# Editing a minibinder against TsaE

A helical tryptophan, flanked by glutamates and a methionine, marks this site on bacterial TsaE, a tRNA threonylcarbamoyladenosine biosynthesis protein. All structures and binding outcomes here are computed, not measured.

Target: MKIDLSSSDETELLGAALWRALPKKCLLFLYGDLGAGKTTLVRGLLRAAGHAGSVKSPTYSLVEEYRLADRAVFHFDLYRLKDPEELEWMGINDYLQQDALCCVEWPQMGEGYLPAADLELRLGYHGEGRSIEINALAESLKNTLVIDWKNKDLLL

Starting binder: SEEFEEYVRNLFDYFVANRGKGFTEEDKEAVFERILELLRKAAREGGEEAQQKLKRKIFRSLLKRAKKNGALTFEEALAILERIAQ

Predicted structure:
């Protein structure tokens, strides 16, 4: 599934649509270069979830926890990861086993220490805007997640 | 560097939160300061590569003890660091 995003506002709207569509427990991998919109998408998701504060990528802190009224969101950024084994040291599996939406930026840095994602998003440049490729990998999502981007929505 | 040391502090804090038992805030600080002392020495003596190698040895040793005993205590952490320091 592919979507063209003409602005950062549309990237945030996609994040909001993901929040509405995805199950309470879900592992989301975000791929893309610096500036591709990964953190902007997570910001839109968290705003839809009811978070009022700033959202910055946790590049040095590894994870930021958001425990919201409806469900939890864990935001990871693995950009600075020197050794994938560090994920085991920090107890990544204890986070992944929780009933939460886990958003992982730079998941390739943790190769070998992350399970398969439920959903993968690949953000790239498209002209002056962005493009996103959405790949549902979990069986519960593969044939049930539908794009309704005319109405700025995703349906499960 | 300050960025590296902040990163190691966060990694250690998560490690203790998930695998530690009975750590006071003072205990965590004492263990972290010892870790940092050892890492700084490794950097001075063998550069970044030696520092990264020692970081890996420390955390692998702490994790192995935590898995064996179900959790890591303050005393066990210090004992491991002193053994590594020899």
């Amino acid at each position: 599934m592919k979507i063209d995003l003409s602005s950062s506002d549309e990237t945030e709207l996609l994040g909001a649509a993901l929040w509405r569509a995805l199950p309470k427990k879900c592992l989301l991998f975000l791929y893309g270069d610096l500036g591709a919109g990964k953190t902007t998408l997570v910001r839109g998701l968290l705003r839809a979830a009811g978070h009022a504060g700033s959202v910055k990528s946790p590049t040095y802190s590894l994870v930021e926890e958001y425990r919201l009224a409806d469900r939890a969101v864990f935001h990871f950024d693995l950009y600075r990861l020197k050794d994938p084994e560090e994920l085991e040291w920090m107890g990544i599996n204890d986070y992944l086993q929780q009933d939460a939406l886990c958003c992982v930026e730079w998941p390739q840095m943790g190769e070998g220490y992350l399970p398969a994602a439920d959903l993968e998003l690949r953000l790239g440049y498209h002209g002056e805007g962005r493009s996103i490729e959405i790949n549902a990998l979990a069986e519960s999502l593969k044939n049930t997640l539908v794009i309704d981007w005319k109405n700025k929505d995703l349906l499960l | 560097s300050e960025e590296f040391e902040e990163y190691v502090r966060n990694l250690f804090d998560y490690f203790v939160a998930n695998r530690g038992k009975g750590f006071t805030e003072e205990d965590k600080e004492a263990v972290f300061e010892r870790i940092l002392e050892l890492l700084r020495k490794a950097a001075r003596e063998g550069g970044e590569e030696a520092q990264q190698k020692l970081k890996r040895k420390i955390f692998r040793s702490l994790l192995k003890r935590a898995k064996k005993n179900g959790a890591l205590t303050f005393e066990e952490a210090l004992a491991i660091l002193e053994r590594i320091a020899q």

The binder meets the target with helices 1 and 3. Each variant edits the reference, the best binder so far, and is compared with it.

## E3W + F59V

Q: Will E3W + F59V let the binder engage the target more strongly?

A: No, predicted binding is far weaker. E3 hydrogen-bonds to target Y60 and F59 rests against target W89. The variant has no reliable pose, and either edit could be responsible.

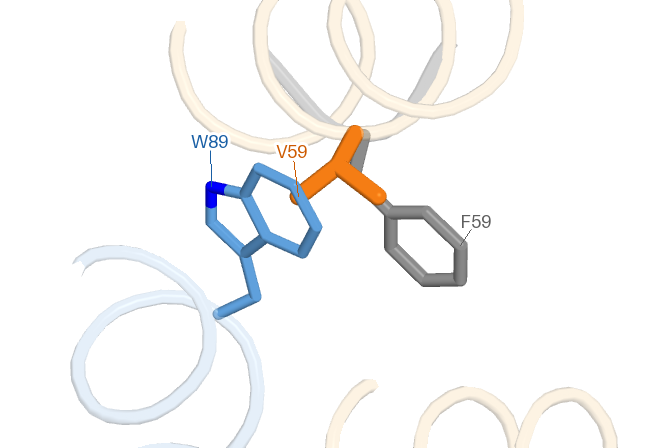
F59V overlaid on the reference pose near target W89, with the old side chain gray, the new orange and the target blue. In every panel, a dashed line is a polar contact in that particular model; the text counts only contacts that most of the models share.

## Y7F + R19Y

Q: Does Y7F + R19Y help or hurt?

A: It hurts predicted binding badly, leaving the pose uncertain. The edits remove the Y7 hydroxyl that bonds to target E86 and the arginine that bonds to the backbone of target E88 and W89.

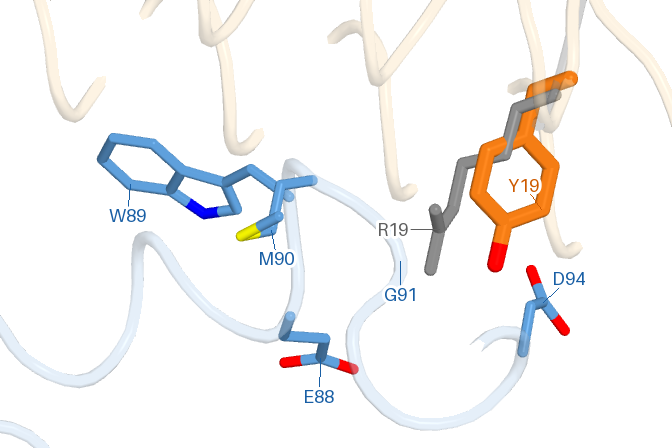
R19Y overlaid on the reference pose near target E88 and W89.

## F15N + L63K

Q: What verdict would you give F15N + L63K?

A: Unfavourable; computed binding falls sharply, with no dependable pose. F15 lies against target W89 and L63 against target E88, so polar replacements may spoil that packing.

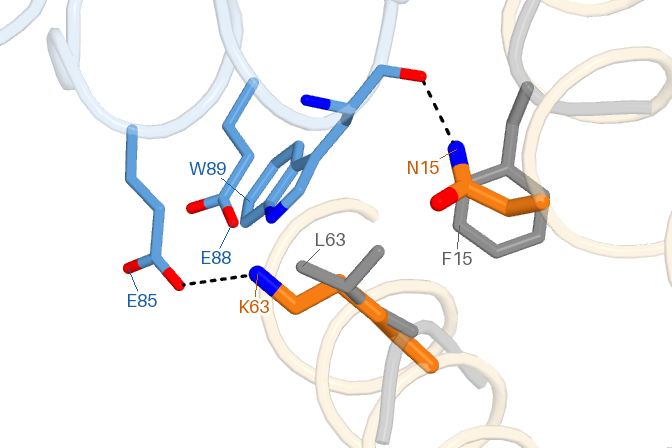
F15N + L63K near target E88 and W89.

## Y7W + Y14L

Q: Does Y7W + Y14L damage binding?

A: It does; modelled binding suffers greatly and placement is unclear. Neither replacement has the hydroxyl that links Y7 to target E86, or Y14 to the backbone of target S61 and V63.

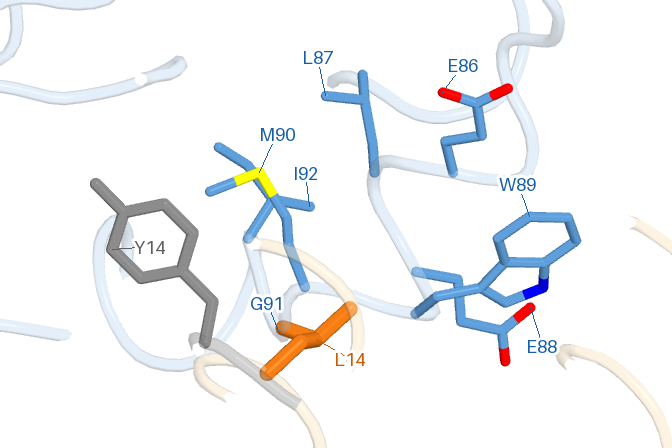
Y14L overlaid on the reference pose near target W89 and M90.

## Y14R + K55Q

Q: Is binding gained or reduced with Y14R + K55Q?

A: Neither; predicted binding is about unchanged, so the reference stays. R14 keeps the backbone bond to target V63 and the packing against V63 and M90, adding a salt bridge to target E65. Q55 loses the bridge to target E86, while binder E3 gains one to target R80. These changes may cancel.

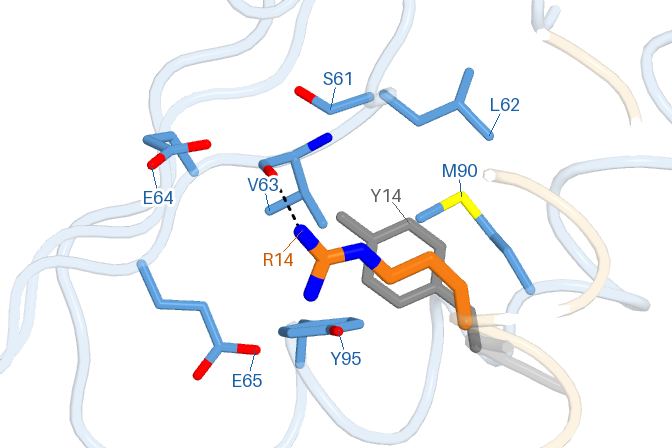
Y14R near target V63, E65 and M90.

## F59M + L63F

Q: Should F59M + L63F be avoided?

A: Yes, expected binding drops, and no clear pose emerges. The side chains that met target W89 and E88 stay hydrophobic, suggesting that shape matters too.

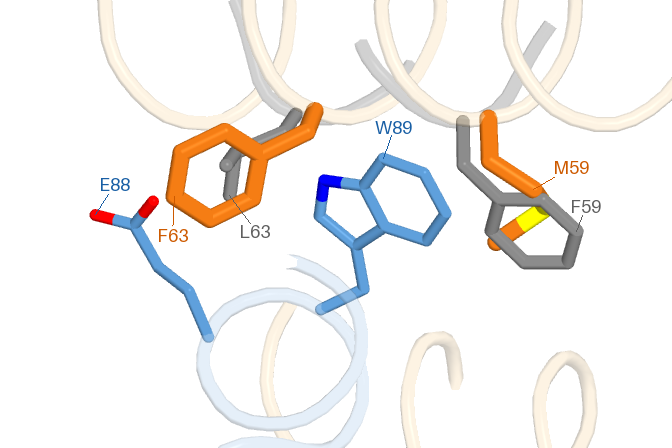
F59M + L63F near target E88 and W89.

## Y7F

Q: Will Y7F alone strengthen binding?

A: No, binding is predicted to be much weaker, with no settled pose. Only the hydroxyl is removed, which suggests that its hydrogen bond to target E86 is an anchor.

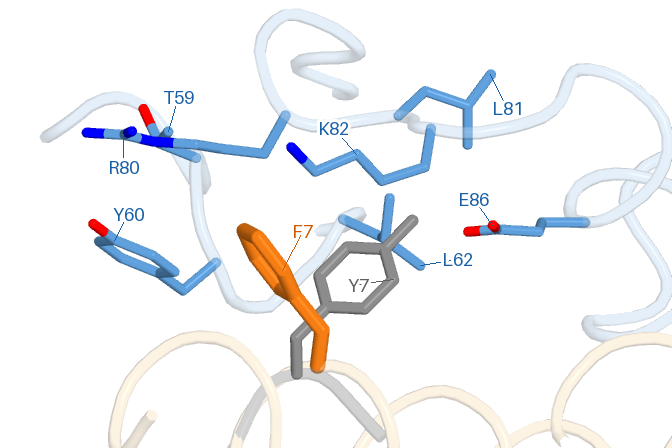
Y7F overlaid on the reference pose near target L62 and E86.

## Y14G + R60Y

Q: Does Y14G + R60Y help or hurt?

A: It hurts computed binding severely, and the pose is unresolved. Glycine strips away the ring covering target V63 and M90 and may loosen helix 1. Tyrosine cannot replace R60's salt bridge to target E85.

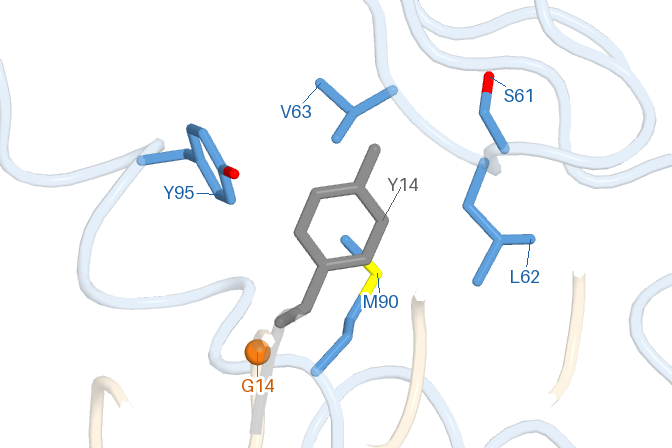
Y14G near target S61, V63 and M90.

## F59H

Q: What is your verdict on F59H?

A: Unfavourable; predicted binding goes down, without a trustworthy pose. Histidine's smaller, more polar ring is probably a poorer partner for target W89.

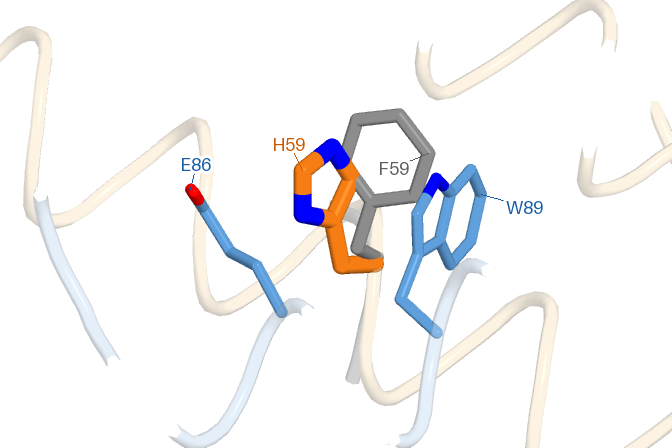
F59H near target E86 and W89.

## A30R + L63A

Q: Does A30R + L63A damage binding?

A: It doesn't; modelled binding improves, and this variant becomes the reference. L63 lay against target E88, whereas A63 only grazes target W89. Binder Y7 gains packing with target R80, and binder R60 replaces R56 against W89, while binder K67 loses its bridge to E88. Position 30, on helix 2, makes no lasting contact either way, so the contacts do not settle which edit helps.

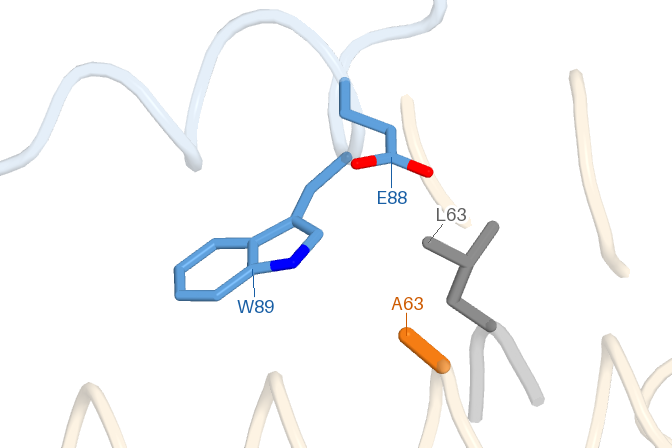
L63A near target E88 and W89.

## F15K + F59Y

Q: Is binding gained or reduced with F15K + F59Y?

A: Greatly reduced in the prediction, with no firm placement. Both phenylalanines contact target W89, whose indole ring probably prefers nonpolar neighbours here to an added charge or hydroxyl.

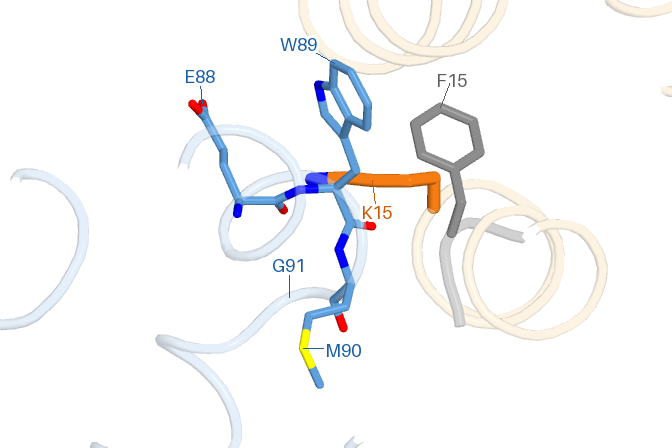
F15K overlaid on the reference pose near target W89.

## K55Y

Q: Should K55Y be avoided?

A: No, it boosts predicted binding and joins the reference. Lysine offered a salt bridge to target E86; tyrosine hydrogen-bonds to E86 and packs against both it and target W89, a dual role that likely explains the gain. Binder F4 also reaches target K82, and binder R56 returns to W89.

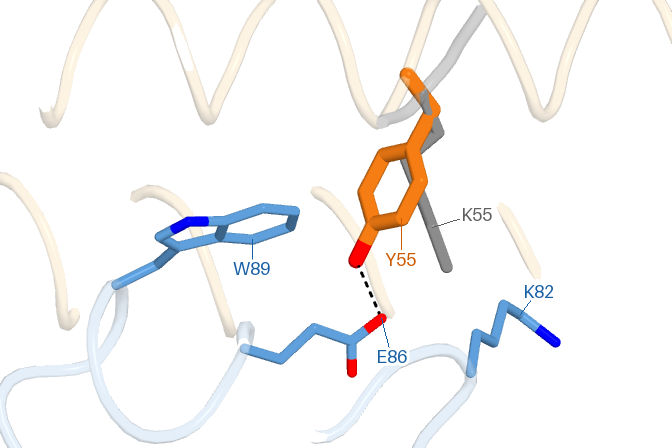
K55Y near target K82, E86 and W89.

## Y55K + L62K

Q: Will Y55K + L62K let the binder engage more strongly?

A: No, far less strongly in the model. Y55's ring contacts with target E86 and W89 are removed, and no convincing pose remains. Binder L62 has no steady target contact, but the previous reference docked with K55, so L62K may disturb the binder's own fold.

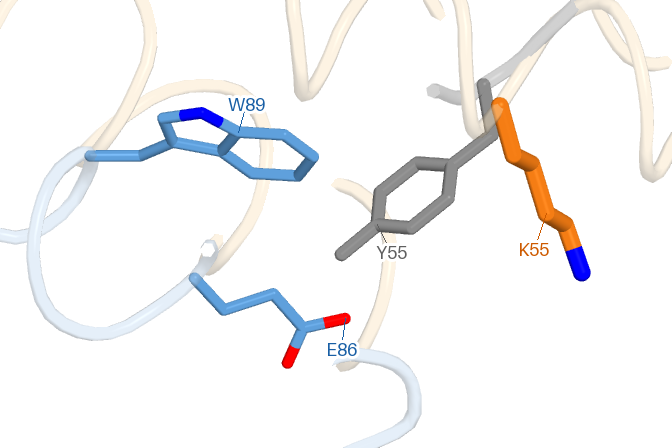
Y55K overlaid on the reference pose near target E86 and W89.

## R56G + R60W

Q: Does R56G + R60W help or hurt?

A: It hurts expected binding heavily. G56 loses the packing against target W89. W60 merely brushes that residue and forfeits salt bridges to target D83 and E85, probably leaving this acidic patch poorly matched.

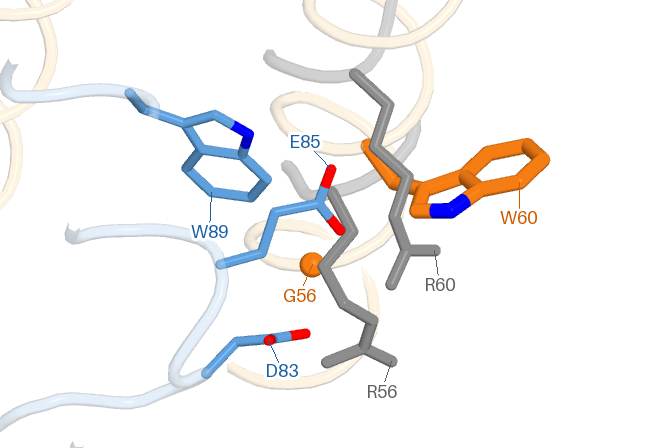
R56G + R60W near target D83, E85 and W89.

## Y14F

Q: What verdict would you give Y14F?

A: Unfavourable; computed binding goes down. Y14 bonds to the backbone of target S61 and V63 and packs against those two, L62 and M90. F14 keeps only the V63 packing, suggesting that the hydroxyl also seats the ring.

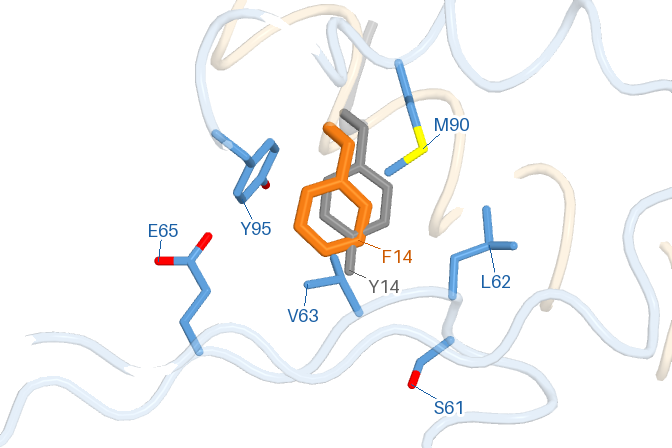
Y14F near target S61, L62, V63 and M90.

## E3F + Y55R

Q: Does E3F + Y55R damage binding?

A: It does; predicted binding suffers badly. F3 still touches target Y60 but loses the hydrogen bond to it and the bridge to target R80. R55 bridges to target E86 and meets K82, yet abandons W89. Binder F4, L11 and R56 also lose packing, so the cost may be spread widely.

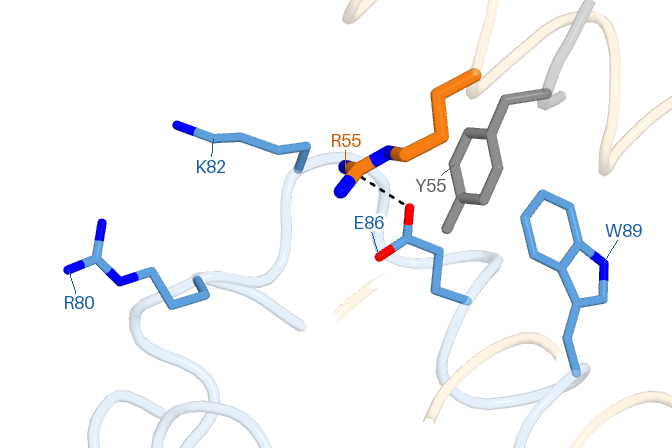
Y55R near target K82, E86 and W89.

## R56M + A63M

Q: Is binding gained or reduced with R56M + A63M?

A: Gained, by prediction, and both edits enter the reference. M56 keeps contact with target W89 and adds D83, while M63 reaches across target E88 and W89, which alanine hardly met. Binder Q52 and Y55 now touch target K82, and binder K67 regains its E88 bridge, although binder R19 loses a bridge to target D94 and R60 leaves W89. Together, the flexible methionines may enclose the tryptophan better.

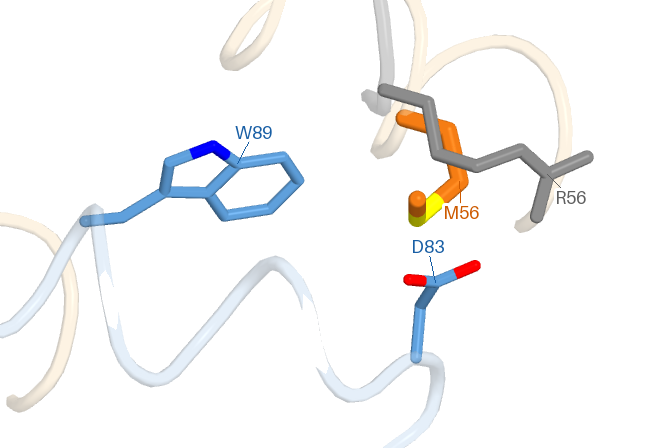
R56M near target D83 and W89.

## N18T + Q52Y

Q: Should N18T + Q52Y be avoided?

A: Yes, modelled binding drops. T18, like N18, only skims the target, and Y52 keeps glutamine's contact with target K82. Binder R19 regains its bridge to target D94, but Y55 loses target K82 and R60 its bridge to target D83, so the harm may be indirect.

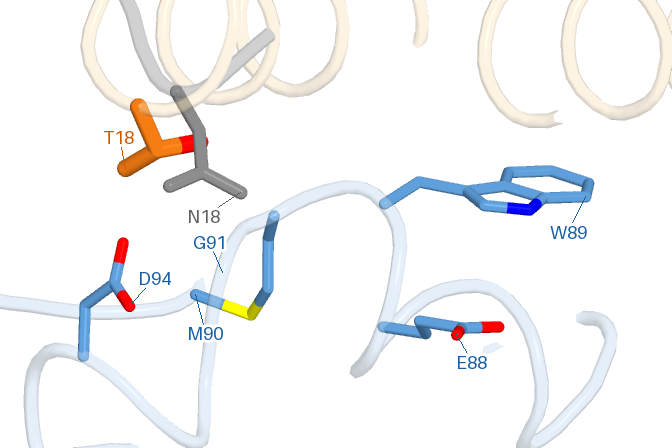
N18T near target W89, M90, G91 and D94.

## A30R + K55Y + R56M + L63M

The best design carries these four edits and is predicted to bind far better than the start, with a confidently modelled interface.

Final binder: SEEFEEYVRNLFDYFVANRGKGFTEEDKERVFERILELLRKAAREGGEEAQQKLYMKIFRSLMKRAKKNGALTFEEALAILERIAQ

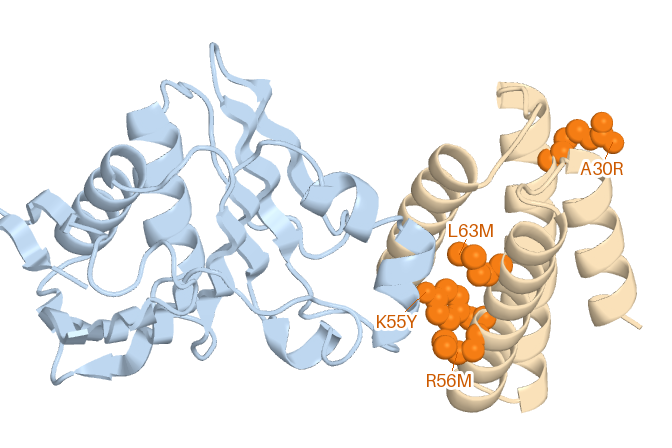
The final complex, with the target pale blue, the binder pale orange and side chains that differ from the start as orange spheres.

## What TsaE wants from a binder

The predictions favour surrounding target W89 with aromatic and nonpolar side chains: binder L11, F15, Y55, M56, F59 and M63. They also favour residues that both pack and hydrogen-bond, with tyrosines at 7 and 55 for target E86 and at 14 for the backbone of target S61 and V63. Arginine at 14 appears tolerable, though it is seen only alongside K55Q. At the acidic rim, the best design keeps R60 for target D83 and E85, and K67 for target E88.

They argue against removing the hydroxyl at binder position 7 or 14, or replacing F59. Less certainly, because the edits come in pairs, they disfavour polar residues at 15, aromatics at 3 or 60, glycine in the contacting helices, and lysine at binder position 62.